The target is a DUF4440 domain-containing protein from an unclassified Sphingopyxis, possibly just one domain of it: MPIDPVRLALSFIAALLTAGPALAAPAPSSPEAALEAYVDGLRTGRVERLQALFLPDGQFCTLAEGGAAAPVDCKRFAEVLGDWAARPDPAATGRVLDRRDATPSMSAVTYELHFGGDRYVDQLLLYRTDAGWRVVAKTTAVTAAR

The starting design is a 63-residue minibinder: DDDIEIEIQIHIDGNEIIIIIAIHHDGKTYYLIFEFDVDDNGNITLTYADAREVDDKKPPRPI

Here is the predicted structure of the unmutated complex.
């Protein structure tokens, strides 16, 4: 067929669907509640749900591939959230492995994420703001999927 | 007639239903994304829909 029927079907379906009015989600009242938005954004591919949790100027840092002296690579969350949301995974899950509050408004969380067939262990730094808990920094390590 | 692979994934959590249809064709993946709310009477309402295309040759970024 000279016309791509898959693209035609997608166009027709998208034209039939209008997202209902966007309702503001309640501000998350705990780090665990805030992290539900992380998993939910990954399940649905909705970048705005990730943007509600991760501060745009916050830092995402990873170790570059290499030996014991591998350099650290850091990017702002605004640079990466779209890529995280690009391939939705409705099977994504997450759970808090450890939580340590330095104050009622400042928390460090170790988090287990299953996403895209991989297992990640994240270290997250969060502040409680008037708009709810927000992530200001994340490091991550990929581990073998189980 | 062409190599088309279709995967359907469904997630149900509380009163939310997420349906993702992934269509793999010619080096690309097309996603159809649907979210539904289920009220206490069992009524199902479509609350979100999107369609997008991703190049399979573009590797995912670290998360």
């Amino acid at each position: 067929m000279p016309i791509d029927p898959v693209r035609l079907a997608l166009s027709f379906i998208a034209a039939l669907l209008t997202a209902g009015p966007a309702l503001a989600a309640p501000a998350p009242s705990s780090p665990e509640a805030a992290l539900e938005a992380y998993v939910d954004g990954l399940r649905t591919g909705r970048v705005e749900r990730l943007q509600a949790l991760f501060l745009p100027d916050g830092q995402f840092c990873t170790l570059a591939e290499g030996g014991a002296a591998a350099p650290v690579d850091c990017k702002r969350f605004a640079e990466v959230l779209g890529d995280w949301a690009a391939r939705p995974d409705p099977a994504a899950t997450g759970r808090v492995l450890d939580r340590r509050d330095a104050t009622p408004s400042m928390s460090a969380v170790t988090y287990e994420l299953h996403f895209g067939g991989d297992r990640y262990v994240d270290q997250l730094l969060l502040y409680r703001t008037d708009a709810g808990w927000r992530v200001v920094a994340k490091t991550t390590a990929v581990t073998a999927a189980r | 007639d062409d190599d088309i692979e279709i995967e359907i994934q469904i997630h149900i959590d509380g009163n939310e239903i997420i349906i993702i249809i992934a269509i793999h064709h010619d080096g690309k993946t097309y996603y159809l994304i649907f979210e539904f709310d289920v009220d206490d009477n069992g009524n199902i309402t479509l609350t979100y829909a999107d369609a997008r295309e991703v190049d399979d040759k573009k590797p995912p970024r670290p998360i």

The binder's strands lie against two stretches of the target, Arg43 to Arg49 and Ala85 to Pro90, while its tail reaches a hydrophobic pocket around the target's Trp84, Phe115 and Tyr120. All the structures and binding outcomes here come from computation, and none has been measured.

## Step 1: Positions 16, 46 and 63

Glu16→Tyr, Leu46→Val and Ile63→Tyr together are likely a large setback. In the starting design, Glu16 forms a salt bridge with the target's Arg49, Leu46 rests on its Leu17, and Ile63 fills the pocket. The variant has no reliable modelled placement, so its contacts cannot tell us which replacement matters.

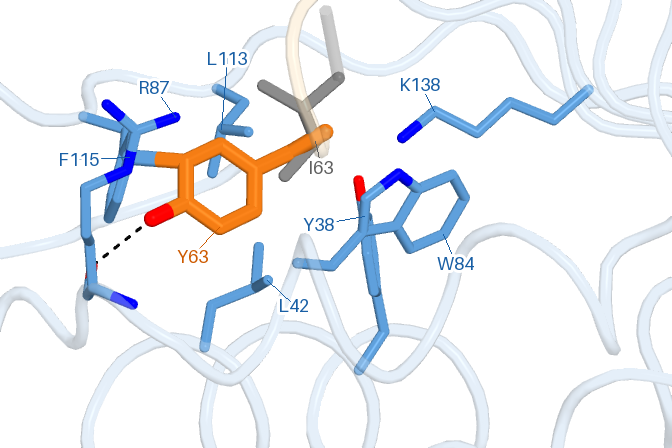
Ile63→Tyr near the target's Trp84 and Phe115, with the old side chain gray, the new one orange and target residues blue. Each close-up shows one of several predicted models, with close polar atoms joined by dashes; the discussion ignores those that don't recur across predictions.

## Step 2: Positions 30, 46 and 54

With Tyr30→Leu, Leu46→Val and Val54→Thr, the complex is predicted to hold less tightly than the starting one. Tyr30 originally lies against the target's Val6, Arg7 and Leu10, and Val54 against its Ala86 and Arg87. Smaller or more polar side chains could weaken that packing, but the variant's position is too uncertain to check.

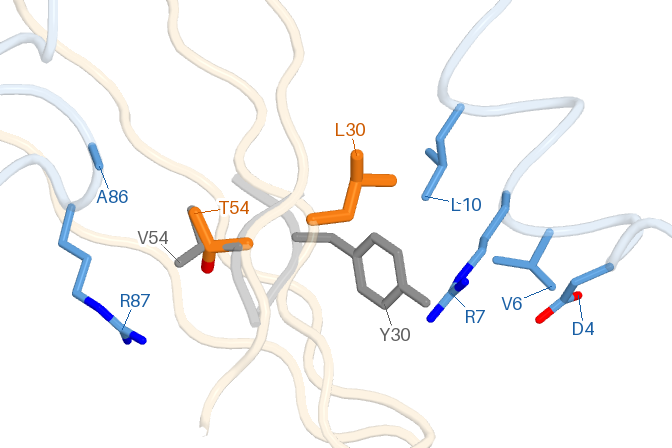
Val54→Thr and Tyr30→Leu with the target's Val6, Arg7, Leu10, Ala86 and Arg87.

## Step 3: Positions 9 and 47

Gln9→Lys and Thr47→Ile tighten the binder's predicted grip. Lys9 keeps the contact with the target's Pro90, while Ile47 packs against its Leu23, where threonine only grazed Ala19. The binder's His11 also gains a hydrogen bond to the target's Arg43, though Glu16 loses its salt bridge. The added hydrophobic contact may help, and both replacements carry forward.

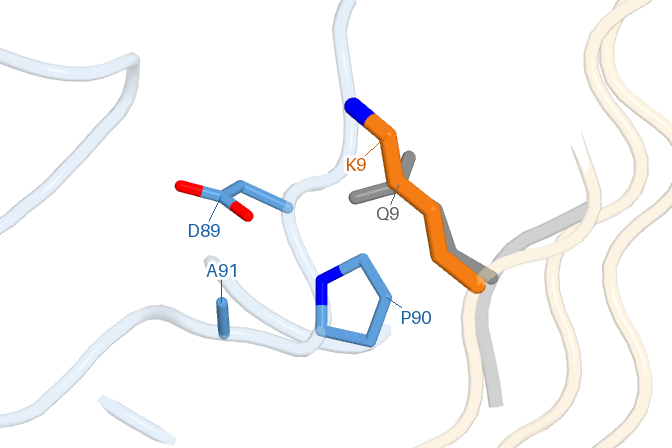
Gln9→Lys beside the target's Asp89, Pro90 and Ala91.

## Step 4: Positions 61 and 63

The Arg61→Tyr and Ile63→Pro mutant shows enhanced binding in the prediction. Arg61 pairs with the target's Asp83 but sits close to its positively charged Lys75. Tyrosine removes that repulsion, packs against the target's Phe60, Lys75, Val80 and Asp83, and hydrogen-bonds to Asp73. Pro63 stays in the pocket, touching Trp84, Leu113, Phe115 and Tyr120. Either replacement could contribute, and both join the best design so far.

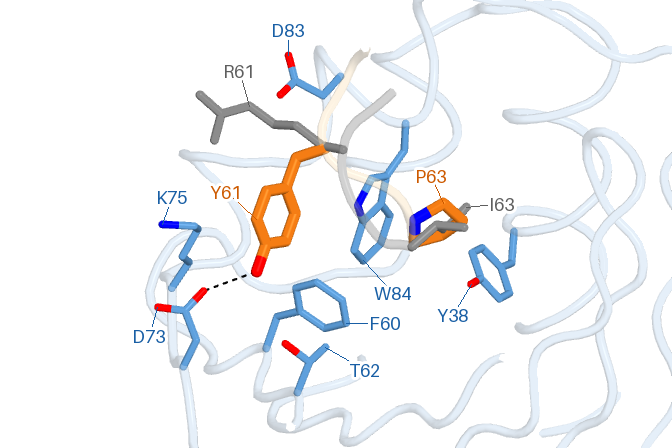
Ile63→Pro and Arg61→Tyr among the target's Phe60, Asp73, Lys75, Asp83 and Trp84.

## Step 5: Positions 35 and 51

Were the binder to take on Glu35→Lys and Ala51→Val, we would expect essentially no change in binding. Glu35 bridges to the target's Arg46 and Arg49 but lies near its Asp40. Lysine pairs with Asp40 instead and touches Thr44, so this mixed patch seems to offer partners to either charge. Position 51 has no lasting target contact either way, and neither replacement is kept.

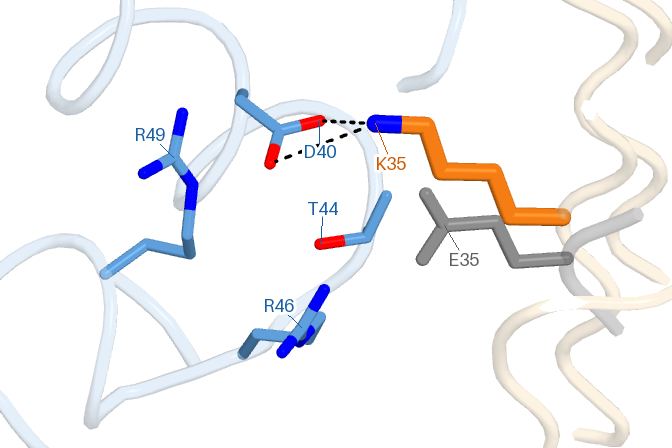
Glu35→Lys with the target's Asp40, Thr44, Arg46 and Arg49.

## Step 6: Positions 46 and 52

Leu46→Arg with Arg52→Leu is likely a major setback. In the best design so far, Leu46 only brushes the target, whereas Arg52 hydrogen-bonds to the backbone of the target's Gly45 and Ala85. A leucine side chain cannot make those bonds. That is a plausible cost, although the variant cannot be placed with confidence.

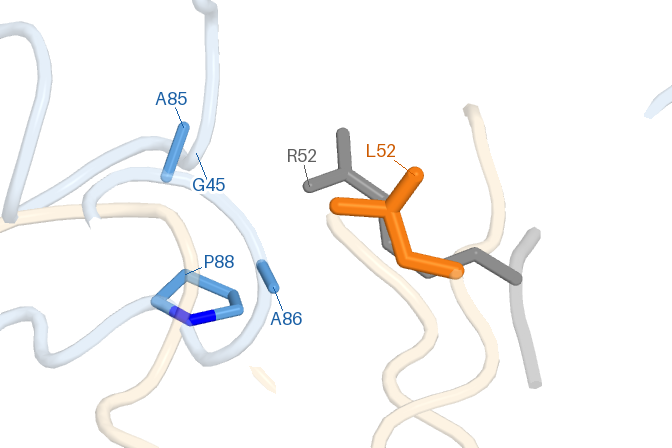
Arg52→Leu, laid onto the earlier design's pose, near the target's Gly45, Ala85, Ala86 and Pro88.

## Step 7: Positions 20, 51 and 60

The complex carrying Ile20→Val, Ala51→Val and Pro60→Ile is predicted to bind more tightly than the best design so far. Val20 still meets the target's Pro88 and Pro90, Ile60 still meets its Asp83 and Arg87, and Val51 makes no steady contact.

The gains appear elsewhere. The binder's Lys9 pairs with the target's Asp89, Ile33 reaches Thr44, and Pro63 forms a backbone hydrogen bond to Lys138. The binder may be seated a little differently, and all three replacements carry forward.

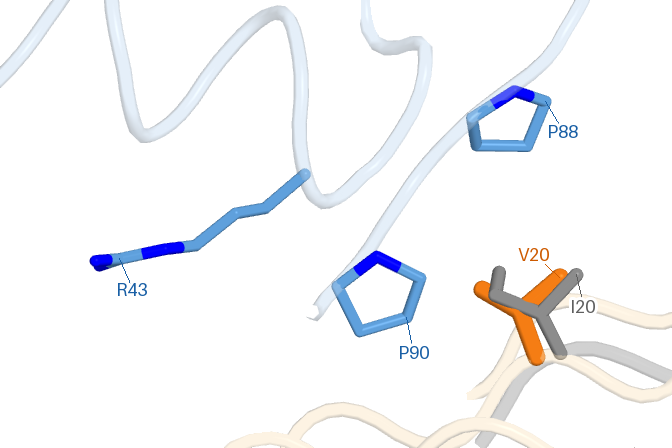
Ile20→Val beside the target's Arg43, Pro88 and Pro90.

## Step 8: Positions 9 and 46

Altering the binder by Lys9→Arg and Leu46→Ile loosens its modelled grip. Arginine keeps both the salt bridge to the target's Asp89 and the packing on Pro90, and position 46 remains at the fringe of the interface. The contacts do not explain this loss.

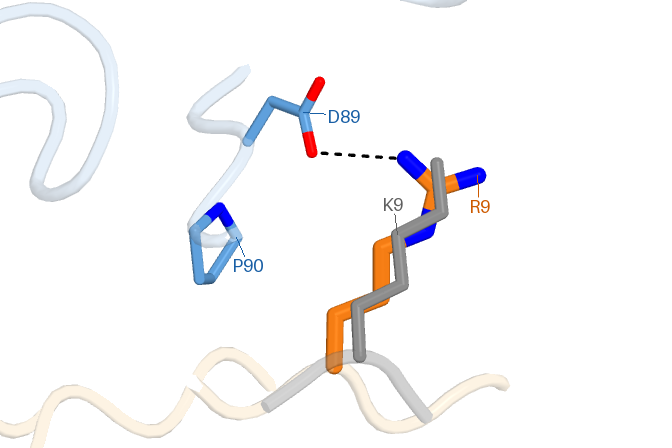
Lys9→Arg next to the target's Asp89 and Pro90.

## Step 9: Positions 48 and 63

For the Tyr48→Leu and Pro63→Met mutant, predicted binding is diminished. Leu48 keeps the contact with the target's Arg46. Met63 reaches further around the pocket, adding Tyr38 and Leu42, and its backbone bond switches from Lys138 to Thr140. Meanwhile the binder's Glu35 loses its bridge to Arg46, and Val54 and Ile60 come off Arg87. A fuller pocket may not make up for those losses.

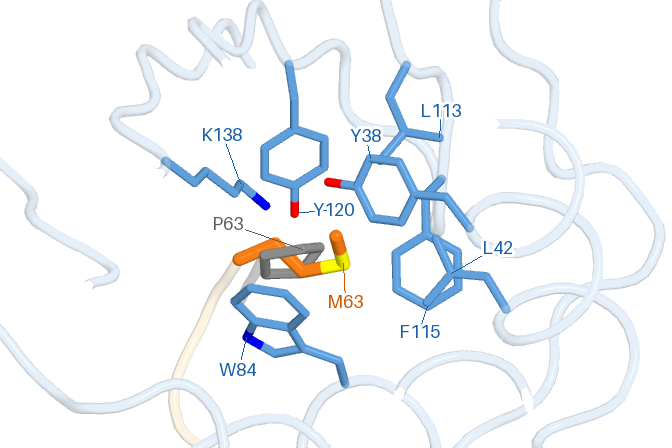
Pro63→Met among the target's Tyr38, Leu42, Trp84, Phe115 and Lys138.

## Step 10: Positions 31 and 55

Adopting Tyr31→His and Asp55→Glu would bring a large predicted loss of binding. Tyr31 packs against the target's Arg87 and Pro88, which the smaller, more polar histidine hardly reaches. Glu55 keeps the backbone hydrogen bond to Arg87. Lost packing at 31 is the more evident explanation, though it is not tested alone.

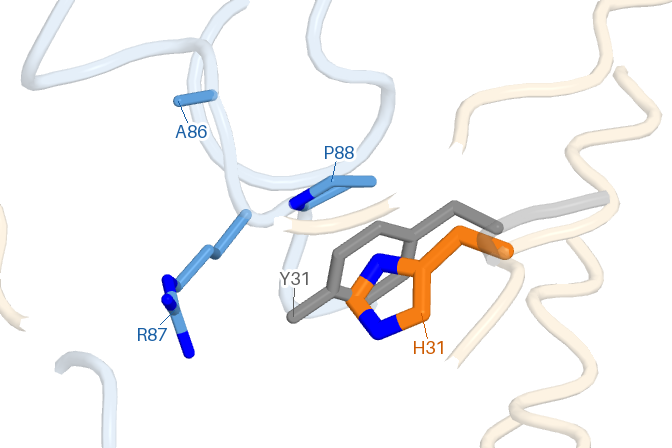
Tyr31→His beside the target's Ala86, Arg87 and Pro88.

## Step 11: Positions 11, 33 and 52

His11→Ala, Ile33→Val and Arg52→Lys are likely a setback. Ala11 still touches the target's Pro90 but gives up the packing and hydrogen bond with Arg43, while Val33 retains its contacts. Lys52 adds packing on the target's Ala86 and Pro88 and bonds to Gly45, but no longer to Ala85. Arginine's broad tip may be better at spanning both backbone sites. The binder's Asp55 also loses its bond to the target's Arg87.

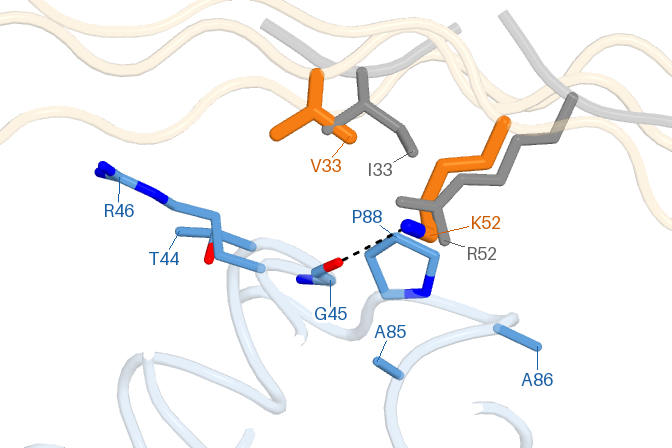
Arg52→Lys and Ile33→Val with the target's Thr44, Gly45, Ala85 and Pro88.

## Step 12: Positions 31 and 63

With Tyr31→Ile and Pro63→Ala, the complex is expected to be much weaker than that of the best design so far. Ile31 touches the target's Pro88 but misses Arg87. Ala63 loses Trp84, Phe115 and the bond to Lys138, and the binder's nearby Tyr61 lets go of the target's Asp73 and Lys75. Both smaller side chains appear to leave useful surface uncovered.

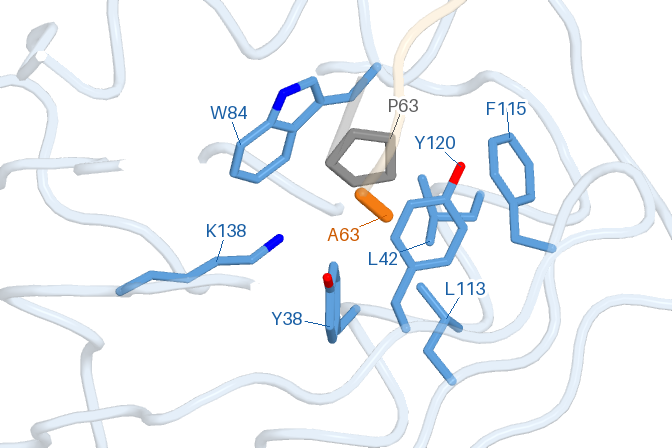
Pro63→Ala among the target's Trp84, Leu113, Phe115, Tyr120 and Lys138.

## Step 13: Positions 52 and 60

Arg52→Ser and Ile60→Trp weaken the binder's predicted hold. Trp60 adds contact with the target's Phe115 and a hydrogen bond to its Asp83 backbone. The short Ser52, however, makes no stable contact, and Asp55 again loses its bond to the target's Arg87. The missing arginine may outweigh what tryptophan adds.

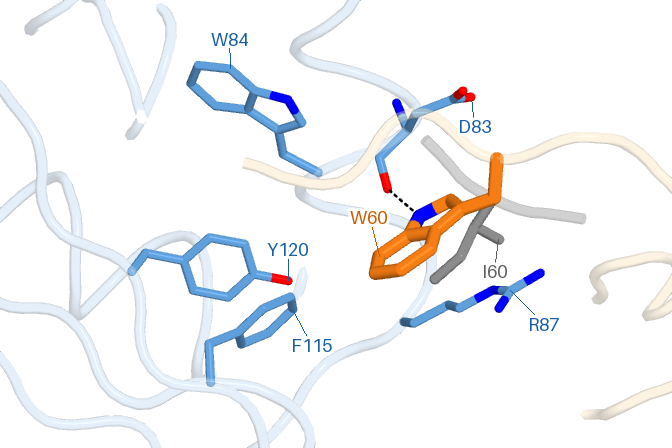
Ile60→Trp near the target's Asp83, Trp84, Arg87 and Phe115.

## Step 14: Positions 35 and 60

In the Glu35→Lys and Ile60→Lys mutant, modelled binding is roughly preserved. Lys35 again trades the target's two arginines for Asp40, and Lys60 keeps Arg87 while leaving Asp83. The binder's Glu16 gains a bridge to the target's Arg43, perhaps offsetting hydrogen bonds lost by Tyr61 and Pro63. The best design so far stays unchanged.

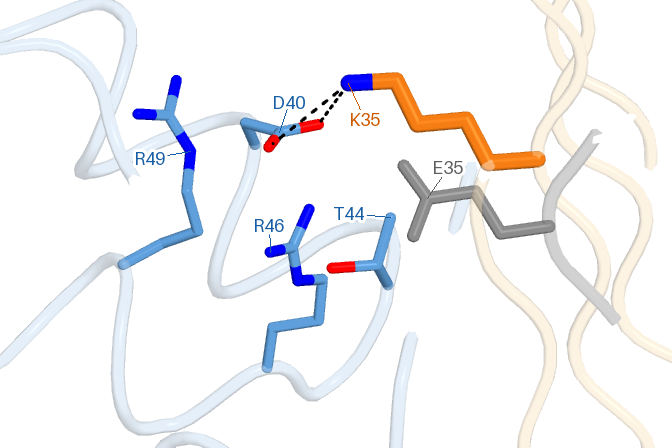
Glu35→Lys amid the target's Asp40, Thr44, Arg46 and Arg49.

## Step 15: Positions 31, 33 and 63

Were the binder to carry Tyr31→Asp, Ile33→Ser and Pro63→Lys, predicted binding would fall sharply. Polar or charged groups replace the side chains that cover the target's Pro88 and fill its pocket. Burying such groups is usually costly, but with no dependable structure for this complex, that explanation remains an inference.

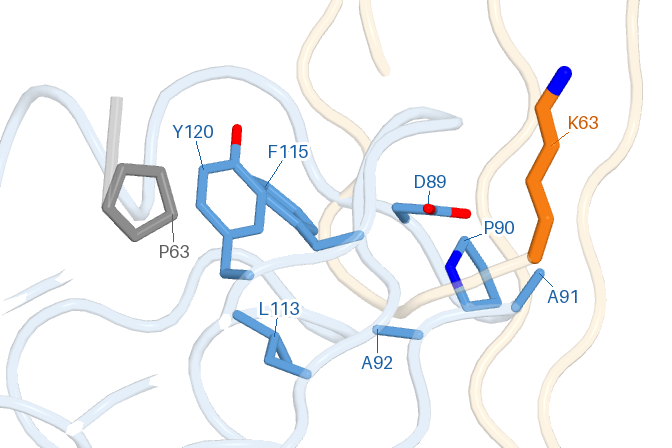
Pro63→Lys, laid onto the earlier design's pose, with the target's Asp89, Leu113, Phe115 and Tyr120.

## Step 16: Positions 33, 60 and 61

Ile33→Pro, Ile60→Leu and Tyr61→Asp are likely a wash. Pro33 only skims the target's Thr44 and Pro88, while Leu60 adds Ala86. Asp61 gives up the target's Phe60 and Asp73 and brings its charge near Asp83, but forms a salt bridge with Lys75. Gains and losses may cancel, and none of the replacements is kept.

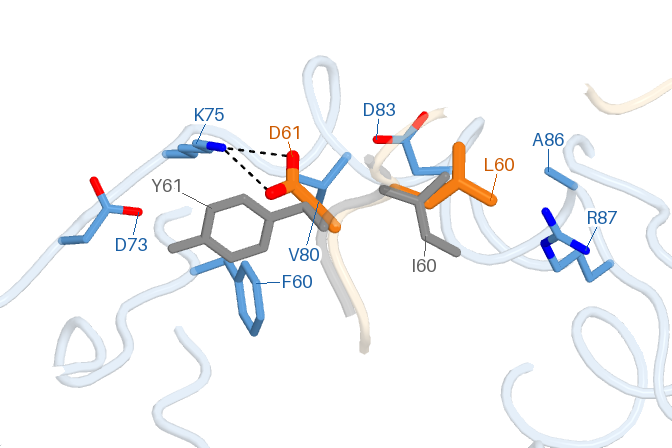
Tyr61→Asp and Ile60→Leu with the target's Phe60, Asp73, Lys75, Asp83 and Ala86.

## Step 17: Positions 55, 56 and 61

The Asp55→Pro, Asp56→Ser and Tyr61→Lys variant is predicted to bind far less tightly than the best design so far. Proline has no backbone NH to donate, and position 55 loses its hydrogen bond to the target's Arg87. Ser56 drops a faint contact with the same residue. Lys61 pairs with the target's Asp73 but stops packing on Lys75, where a positive charge may be unwelcome. Any of these could contribute.

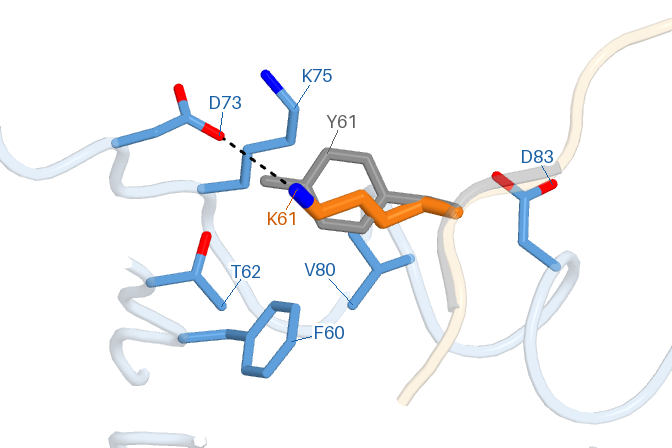
Tyr61→Lys among the target's Phe60, Asp73, Lys75, Val80 and Asp83.

## What the target wants

The best design overall comes from step 7 and carries Gln9→Lys, Ile20→Val, Thr47→Ile, Ala51→Val, Pro60→Ile, Arg61→Tyr and Ile63→Pro. Its interface is modelled confidently, and it is predicted to bind much better than the starting design.

Its sequence is: DDDIEIEIKIHIDGNEIIIVIAIHHDGKTYYLIFEFDVDDNGNITLIYADVREVDDKKPIYPP

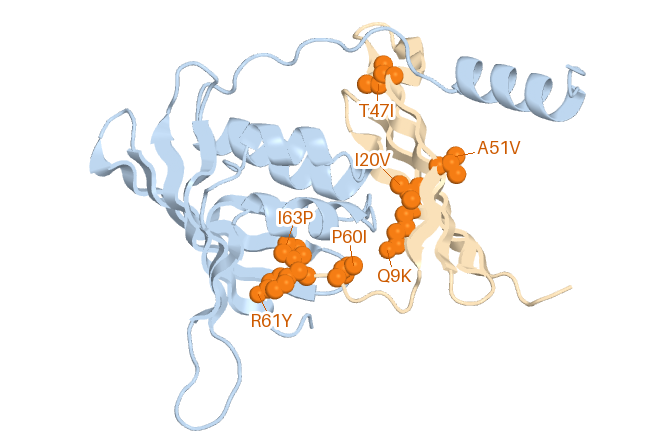
The final complex, with the target pale blue, the binder pale orange and side chains that differ from the start as orange spheres.

Because the replacements come in groups, preferences at single positions are inferences. On the binder's strands, the predictions favor a large aromatic Tyr31 against the target's Arg87 and Pro88, and Arg52 spanning the backbone of its Gly45 and Ala85. Every variant that replaces either one does worse. Hydrophobic side chains at binder positions 18, 20 and 33 cover the neighboring surface. Lys9 and His11 supply polar partners for the target's Asp89 and Arg43, and the backbone at 55 bonds to its Arg87.

In the tail, the predictions favor a compact, nonpolar Pro63 in the target's Trp84 pocket and Tyr61 across its Phe60, Lys75 and Val80, although aspartate at 61 is tolerated in one combination. Binder position 35 appears to accept either charge, and position 60 allows some variety.

The changes to avoid, by these predictions, are shrinking 31 or 52, putting proline at 55, placing a positive charge at 61, and making 63 tiny, bulky or charged. Leu46 is also best left alone, since every variant that replaces it fares worse, although its slight contact with the target does not show why.